Substitutions in a minibinder against a Rhodobacterales DUF302 protein

The starting design was a helical minibinder of 77 residues, and its target was a DUF302 domain-containing protein from Rhodobacterales. Every structure and binding outcome described here was computed, not measured.

Target sequence: MFRPLALLCLLAGPVLAQDVVTYDTDQSFDDVLFGLENAIVDQGLVVSATSHVGEMLDRTRADVGSDVVLFEQAEVLSFCSAVVSRKVMEVDPLNIRFCPYDIFVFTSPDTPDQTTIGFRSFPEGAMKEVETLLDTITRAAIGLDD

Starting design: MMSALRRMSLDQARDFLQRNPEAFREAVREMRDALPGGRNQARYLRKMEEAGDPDSELYQRLMDIFLRYMERKEGLQ

Backbone model:
């Protein structure tokens, strides 16, 4: 006989399969980054930081004792929206934990002709407005917008 | 125009393009034909026409995007 408490424990493991939104494209890494930077400008936003994740991982691989090549190329672009950030932090100031907003782009060694672009999901509620903004930018970056 | 820009550092290229708006537009047209997918190209070019004024913030952002693409694709210093 299954107890209701055991079912709740199993359902309380919220490892969501969809905690990230990604798109694949046959556009080159450089062309996707060009599109992404353009899409950010179209929203009236400015990239505040670029993280050269691929270069960092390549440079440090031997130092951490690994021989695994994770990416051919990988970059993360960070930006904020003054309007949207203020709006969501006025609802809950702990939404600061999601700032800045990031969109990543990478190519894999196994499929170097395919570029992946994406961003994290956000919890239900006010932060879904940010998720919608990131999806709009991401889709525009690879030509999937109207 | 792209062959000339490849011989410059990023700082030299930025300074040159800022002083020579027509060279910048020529370089952008040259890149236009190299980009697959077309739509982001067209959006970029439309923003270039809207920006008009080389001193505007929009124009400067478009130049920064171009120079970052050049660094990645063409190997600028």
């Amino acid at each position: 006989m299954f107890r209701p408490l055991a079912l709740l424990c199993l359902l309380a493991g919220p490892v969501l399969a969809q905690d990230v939104v990604t798109y694949d494209t046959d556009q080159s890494f450089d062309d996707v980054l060009f599109g992404l930077e353009n899409a950010i400008v179209d929203q009236g936003l400015v990239v505040s930081a670029t993280s050269h994740v691929g270069e960092m991982l390549d440079r440090t691989r031997a130092d951490v004792g690994s021989d695994v090549v994770l990416f051919e190329q990988a970059e993360v672009l960070s930006f904020c929206s003054a309007v949207v950030s203020r709006k969501v932090m006025e609802v809950d100031p702990l939404n600061i934990r999601f700032c800045p907003y990031d969109i990543f782009v990478f190519t894999s060694p196994d499929t170097p002709d395919q570029t992946t672009i994406g961003f994290r999901s956000f919890p239900e509620g006010a932060m879904k407005e940010v998720e919608t903004l990131l999806d709009t930018i991401t889709r525009a970056a690879i030509g999937l917008d109207d | 125009m792209m062959s000339a820009l490849r011989r410059m550092s990023l700082d030299q290229a930025r300074d040159f393009l800022q002083r020579n708006p027509e060279a910048f537009r020529e370089a952008v047209r040259e890149m236009r034909d190299a980009l697959p997918g077309g739509r982001n190209q067209a959006r970029y070019l439309r923003k270039m026409e809207e920006a008009g004024d080389p001193d505007s913030e929009l124009y400067q952002r478009l130049m920064d995007i171009f120079l970052r693409y050049m660094e990645r694709k063409e190997g600028l210093q």

The binder lay mainly with its fourth and fifth helices against a target helix bearing F34 and V41 among the acidic D30, D31, E37 and D42. Binder M31, Y44, I65 and Y69 gathered around target F34, while K47, R68, R72 and K73 formed salt bridges with the acids. Binder R39, N40 and R43 reached a second target segment, from A140 to D145. This was the first working design, the reference for each step until a variant replaced it.

Step 1 combined Y44G, K47Y and I65F. Binder Y44 had touched target F34 and N38, K47 had paired with D42, and I65 had rested on F34, E37, N38 and V41. As far as binding the target goes, the combination was predicted to be highly detrimental, and it was dropped. No reliable pose emerged. Lost packing, lost charge or crowding could each have been responsible.

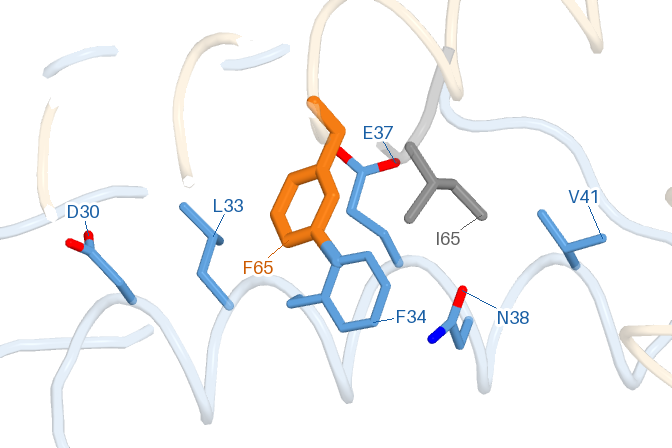
I65F in orange, with the old side chain in gray and target residues including F34, E37 and V41 in blue. Dashes in these pictures mark polar contacts in a single prediction; only those that persist from model to model count as bonds in the text.

Step 2 made P36I, at a binder loop position with no lasting target contact. The variant offered no predicted gain or loss and was not kept. Isoleucine did not engage the target either, which probably explains the indifference, although binder R61 and I65 lost touch with target V41.

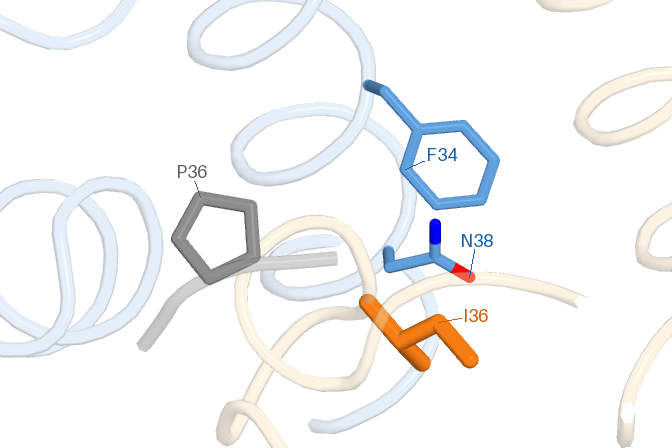
P36I near target F34 and N38, with the old binder laid onto the new pose.

Step 3 made Y44L in the fourth helix, where the tyrosine had lain against target F34 and N38. The variant was predicted to bind more avidly and became the working design. Leucine kept only F34, which binder Q41 now also touched. Binder M31 left F34, R61 left V41, and R39 lost its hydrogen bond to the G143 backbone. A compact nonpolar side chain may fit better beside the phenyl ring, though the contacts alone did not account for the gain.

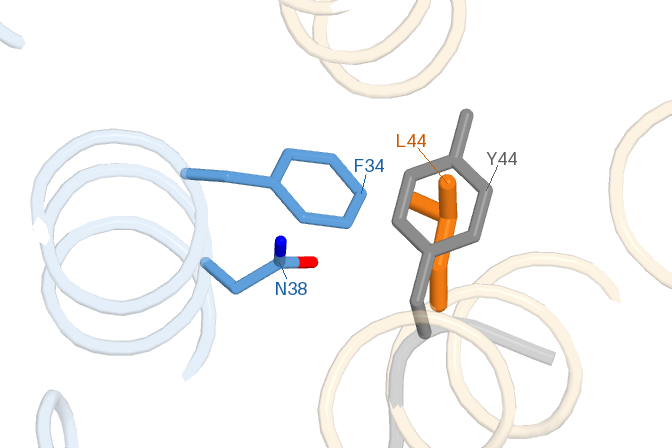
Y44L beside target F34 and N38.

Step 4 combined F66V, Y69M and R72Y in the fifth helix. Binder F66 had grazed target F34. Y69 had covered D30, D31 and F34 and hydrogen-bonded to D31, while R72 had touched D30 and L33 and paired with E37. Predicted binding deteriorated sharply, and the set was discarded. The binder could not be placed with confidence, perhaps because ring packing, a hydrogen bond and a salt bridge were all given up together.

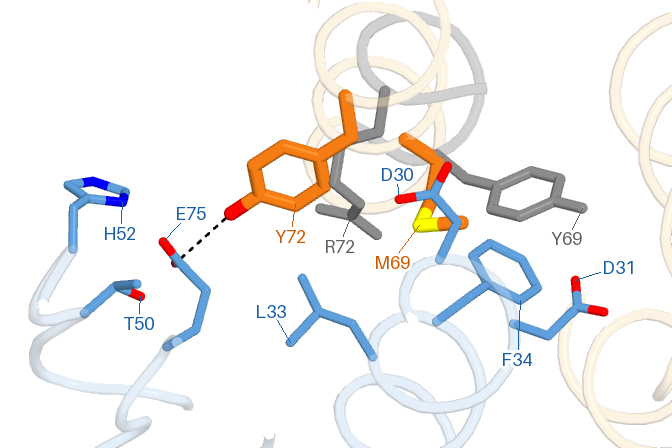
R72Y and Y69M with target residues including D30, D31, L33 and F34.

Step 5 made R39Q, replacing a fourth-helix arginine that had rested against target G143. For binding, this was predicted to be detrimental, and arginine stayed. Glutamine only brushed target G143, D145 and D146. A long, positive side chain probably suits this acidic loop better than a shorter, neutral one.

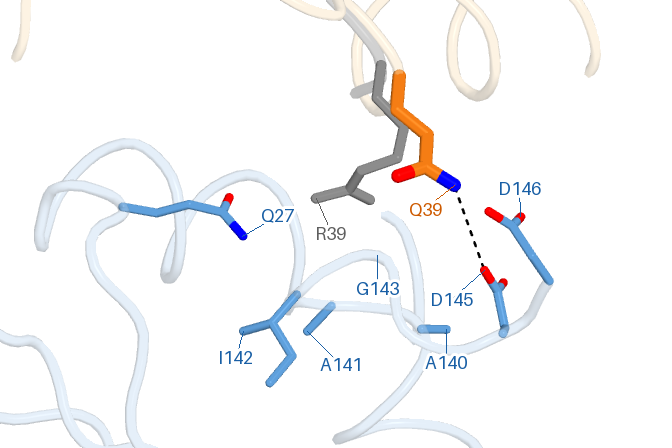
R39Q near target G143, D145 and D146.

Step 6 made Y69L, removing the tyrosine that spanned target D30, D31 and F34. The variant was dropped, with much weaker predicted binding. It had no dependable pose. Leucine offers neither a flat ring for F34 nor a hydrogen-bond donor for D31, and either loss could have mattered.

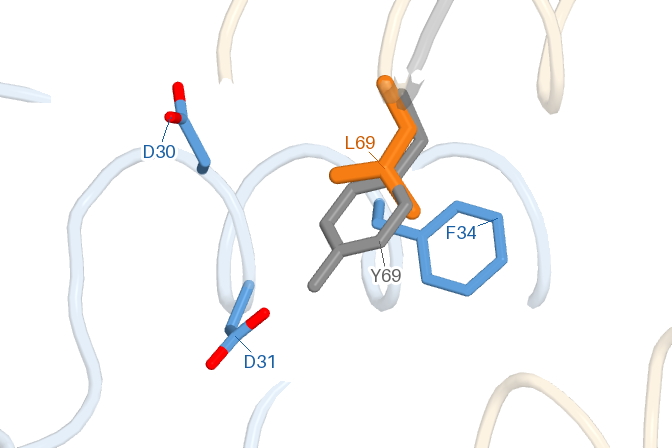
Y69L with target D30, D31 and F34.

Step 7 made Q41M, at a fourth-helix position touching target F34. The variant was expected to bind about as well as the working design, so glutamine was retained. Methionine made the same contact, suggesting that extra hydrophobicity bought little there.

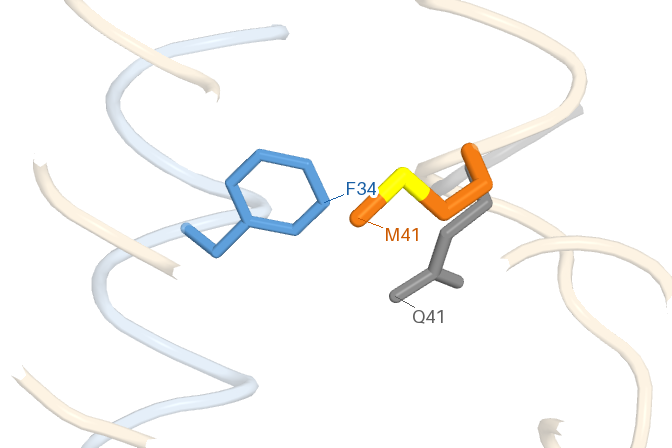
Q41M beside target F34.

Step 8 combined R43L, L58I and I65V. Binder R43 had hydrogen-bonded to the target A140 backbone and paired with D145, L58 had just reached V41, and I65 had lain on F34, E37 and V41. Predicted binding fell far below the working design, and none was kept. The pose became uncertain. Leucine cannot make arginine's polar bonds and valine fills less space than isoleucine, but the individual effects could not be separated.

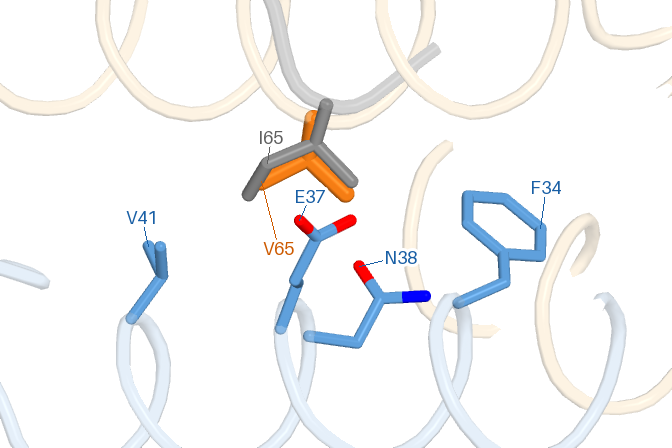
I65V with target F34, E37, N38 and V41.

Step 9 made Y69M alone, again replacing the ring that met target D30, D31 and F34. As for binding, the substitution was predicted to be very harmful and was rejected. No trustworthy pose was found. A flexible nonpolar chain apparently served no better than leucine, and this change alone could have accounted for the loss in step 4.

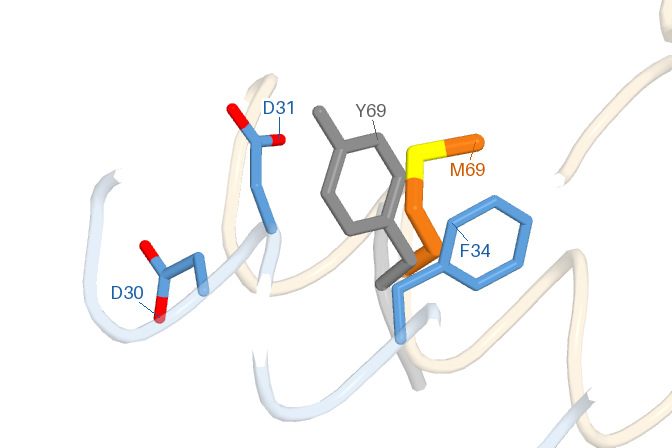
Y69M with target D30, D31 and F34.

Step 10 made N40F in the fourth helix, where the asparagine had touched target F34. The variant was set aside, with a large predicted loss of binding. Its placement was unresolved. This position had started out against target G35 and the A141 backbone, so there may have been too little room for a phenyl ring.

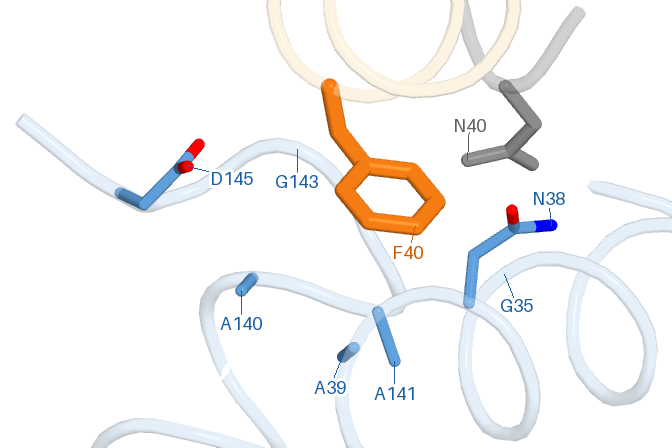
N40F near target G35, N38, A140 and A141, with the variant laid onto the earlier design's pose.

Step 11 combined I65K, R68E and Y69W. Binder I65 had contacted target F34, E37 and V41, R68 had paired with E37, and Y69 had met D30, D31 and F34. The variant was predicted to bind far less avidly and was not pursued. It gave no credible pose. A charge on the nonpolar patch and an acid facing E37 were both plausible liabilities, though neither was isolated here.

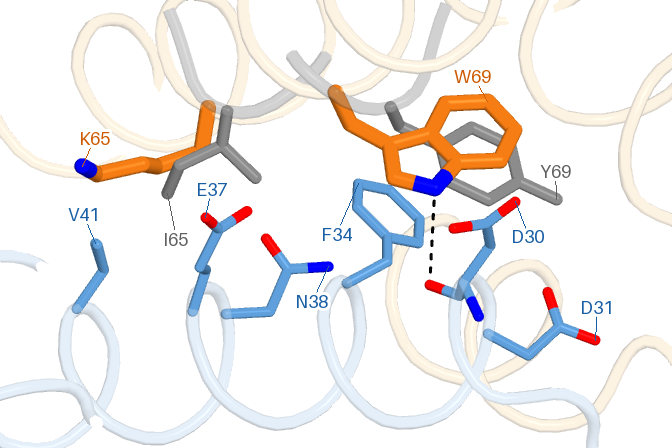
Y69W and I65K with target D30, D31, F34, E37, N38 and V41.

Step 12 made R61F in the fifth helix, where the arginine had leaned on target loop residue V46. Predicted binding declined, leaving the working design unchanged. Phenylalanine still touched V46, and binder N40 gained contact with target G35. These contacts did not explain the loss.

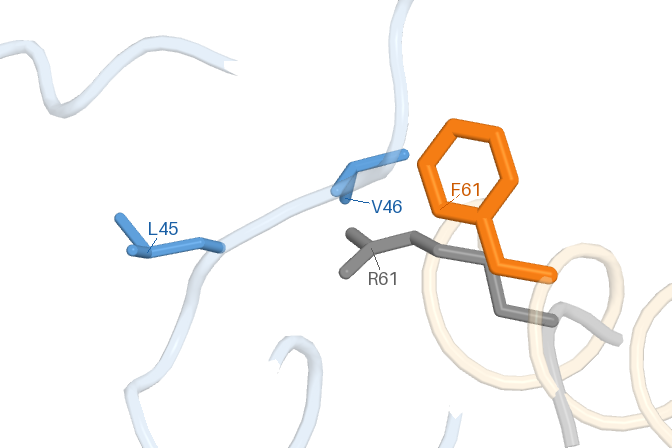
R61F beside target L45 and V46.

Step 13 combined R39H, N40L and R72H. Binder R39 had touched target G143, N40 had touched F34, and R72 had contacted D30 and L33 while pairing with E37. Their joint effect on binding was predicted to be severely detrimental, and they were discarded. No convincing pose remained. Histidine is shorter than arginine and mostly uncharged, so attraction to the target's acids may have weakened, and leucine may also have fitted poorly.

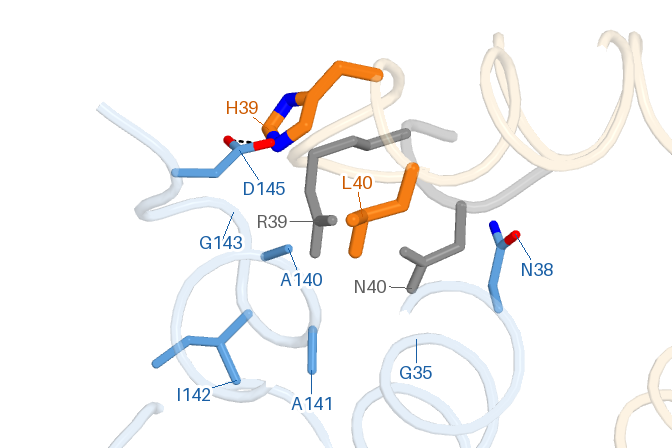
N40L and R39H near target G35, N38, A141, G143 and D145.

Step 14 made Y69W alone, exchanging the tyrosine at target D30, D31 and F34 for a larger aromatic residue. The variant was dropped for weaker predicted binding, though the loss was milder than with leucine or methionine. Tryptophan kept the D31 hydrogen bond and the F34 contact but no longer packed against either aspartate. Binder R39 gained a salt bridge to target D146. A ring with a donor thus seemed important, with tyrosine the better shape.

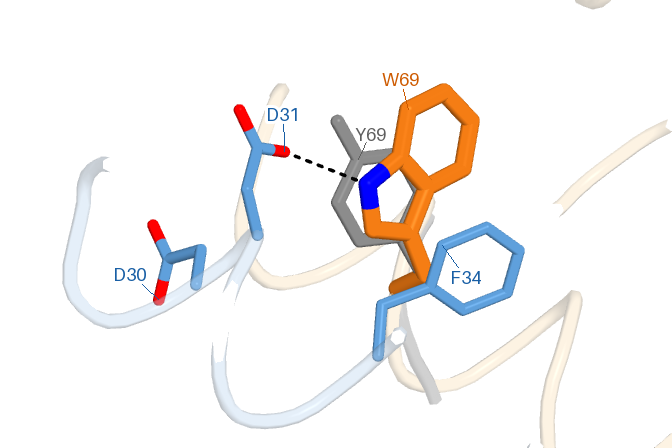
Y69W with target D30, D31 and F34.

Step 15 made I65R, replacing the isoleucine seated on target F34, E37 and V41. The variant was expected to bind much less avidly, so isoleucine remained. The complex could not be modelled reliably. Despite the nearby E37, this position probably needs nonpolar packing, and a long, charged side chain would be costly to bury.

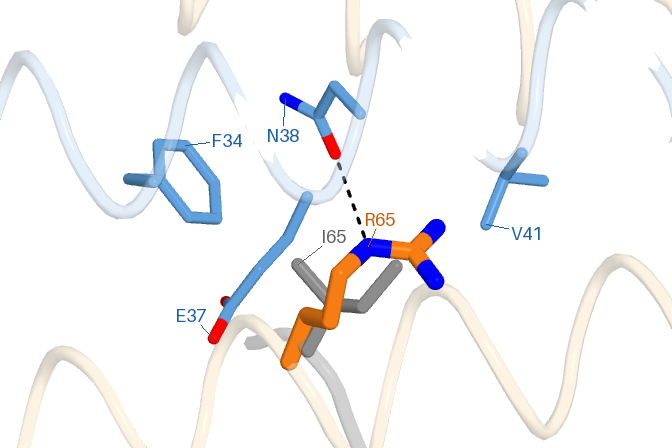
I65R with target F34, E37, N38 and V41.

Step 16 combined K47M, R61I and K73R. Binder K47 had lain against target V41 and D42, R61 against V46, and K73 had paired with D31. Predicted binding improved, and the variant became the working design. M47 reached target N38 as well as V41 and D42, I61 kept V46, and R73 kept the D31 salt bridge. Binder R43 newly touched N38, and R46 paired with D42. Better aliphatic packing, with R46 serving the acid, may explain the gain, but no single substitution could be credited.

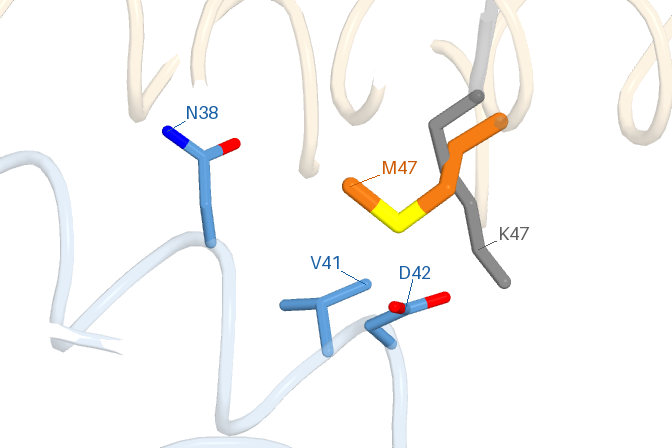
K47M with target N38, V41 and D42.

Step 17 made L58K in the fifth helix, where the leucine had made only glancing contact with target V41. For binding, this was predicted to be beneficial, and it was carried forward. Lysine settled against V41. Its longer hydrocarbon stem probably reached the valine more fully while leaving the charged tip in water.

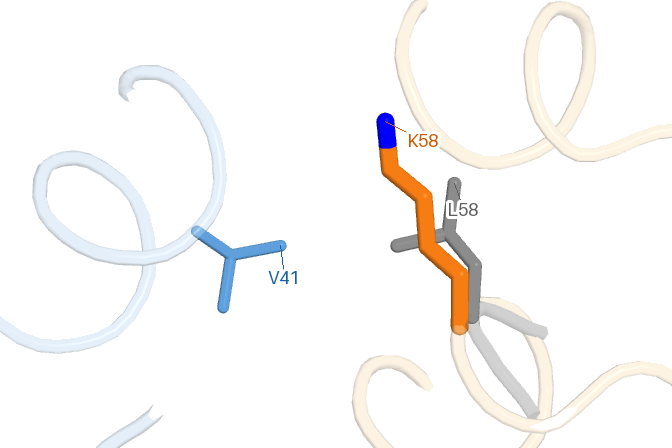
L58K beside target V41.

The best design overall carried Y44L, K47M, L58K, R61I and K73R. It had a confidently modelled interface and far better predicted binding than the start.

Final design: MMSALRRMSLDQARDFLQRNPEAFREAVREMRDALPGGRNQARLLRMMEEAGDPDSEKYQILMDIFLRYMERREGLQ

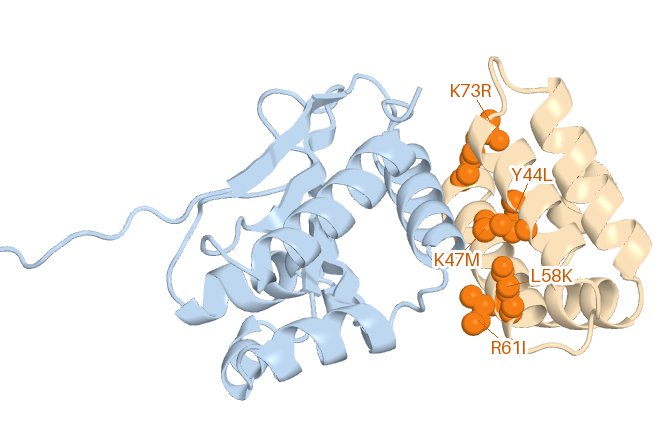
The whole final complex, with the target in pale blue, the binder in pale orange and the side chains that differ from the start as orange spheres.

The predictions favored a close-fitting nonpolar core around target F34 and V41. Binder position 69 wanted tyrosine, combining a ring against F34 with a hydrogen bond to D31. Isoleucine suited position 65, leucine outperformed tyrosine at 44, and position 41 accepted glutamine or methionine. Binder M47, K58 and L62 enclosed target V41, and I61 met V46, although M47 and I61 were only tested as part of a set.

Around that core, the predictions favored long, positive side chains facing the target's acids. In the final model, binder R39 paired with target D145, R46 with D42, R68 with E37, and R72 with D30 and E37, while R43 hydrogen-bonded to the A140 backbone. Among these, only R39 was tested alone. Binder E50 remained close to the like-charged target D42, an untested possible weakness.

The predictions argued most strongly against leucine or methionine at binder position 69, arginine at 65 and phenylalanine at 40, and more moderately against tryptophan at 69, phenylalanine at 61 and glutamine at 39.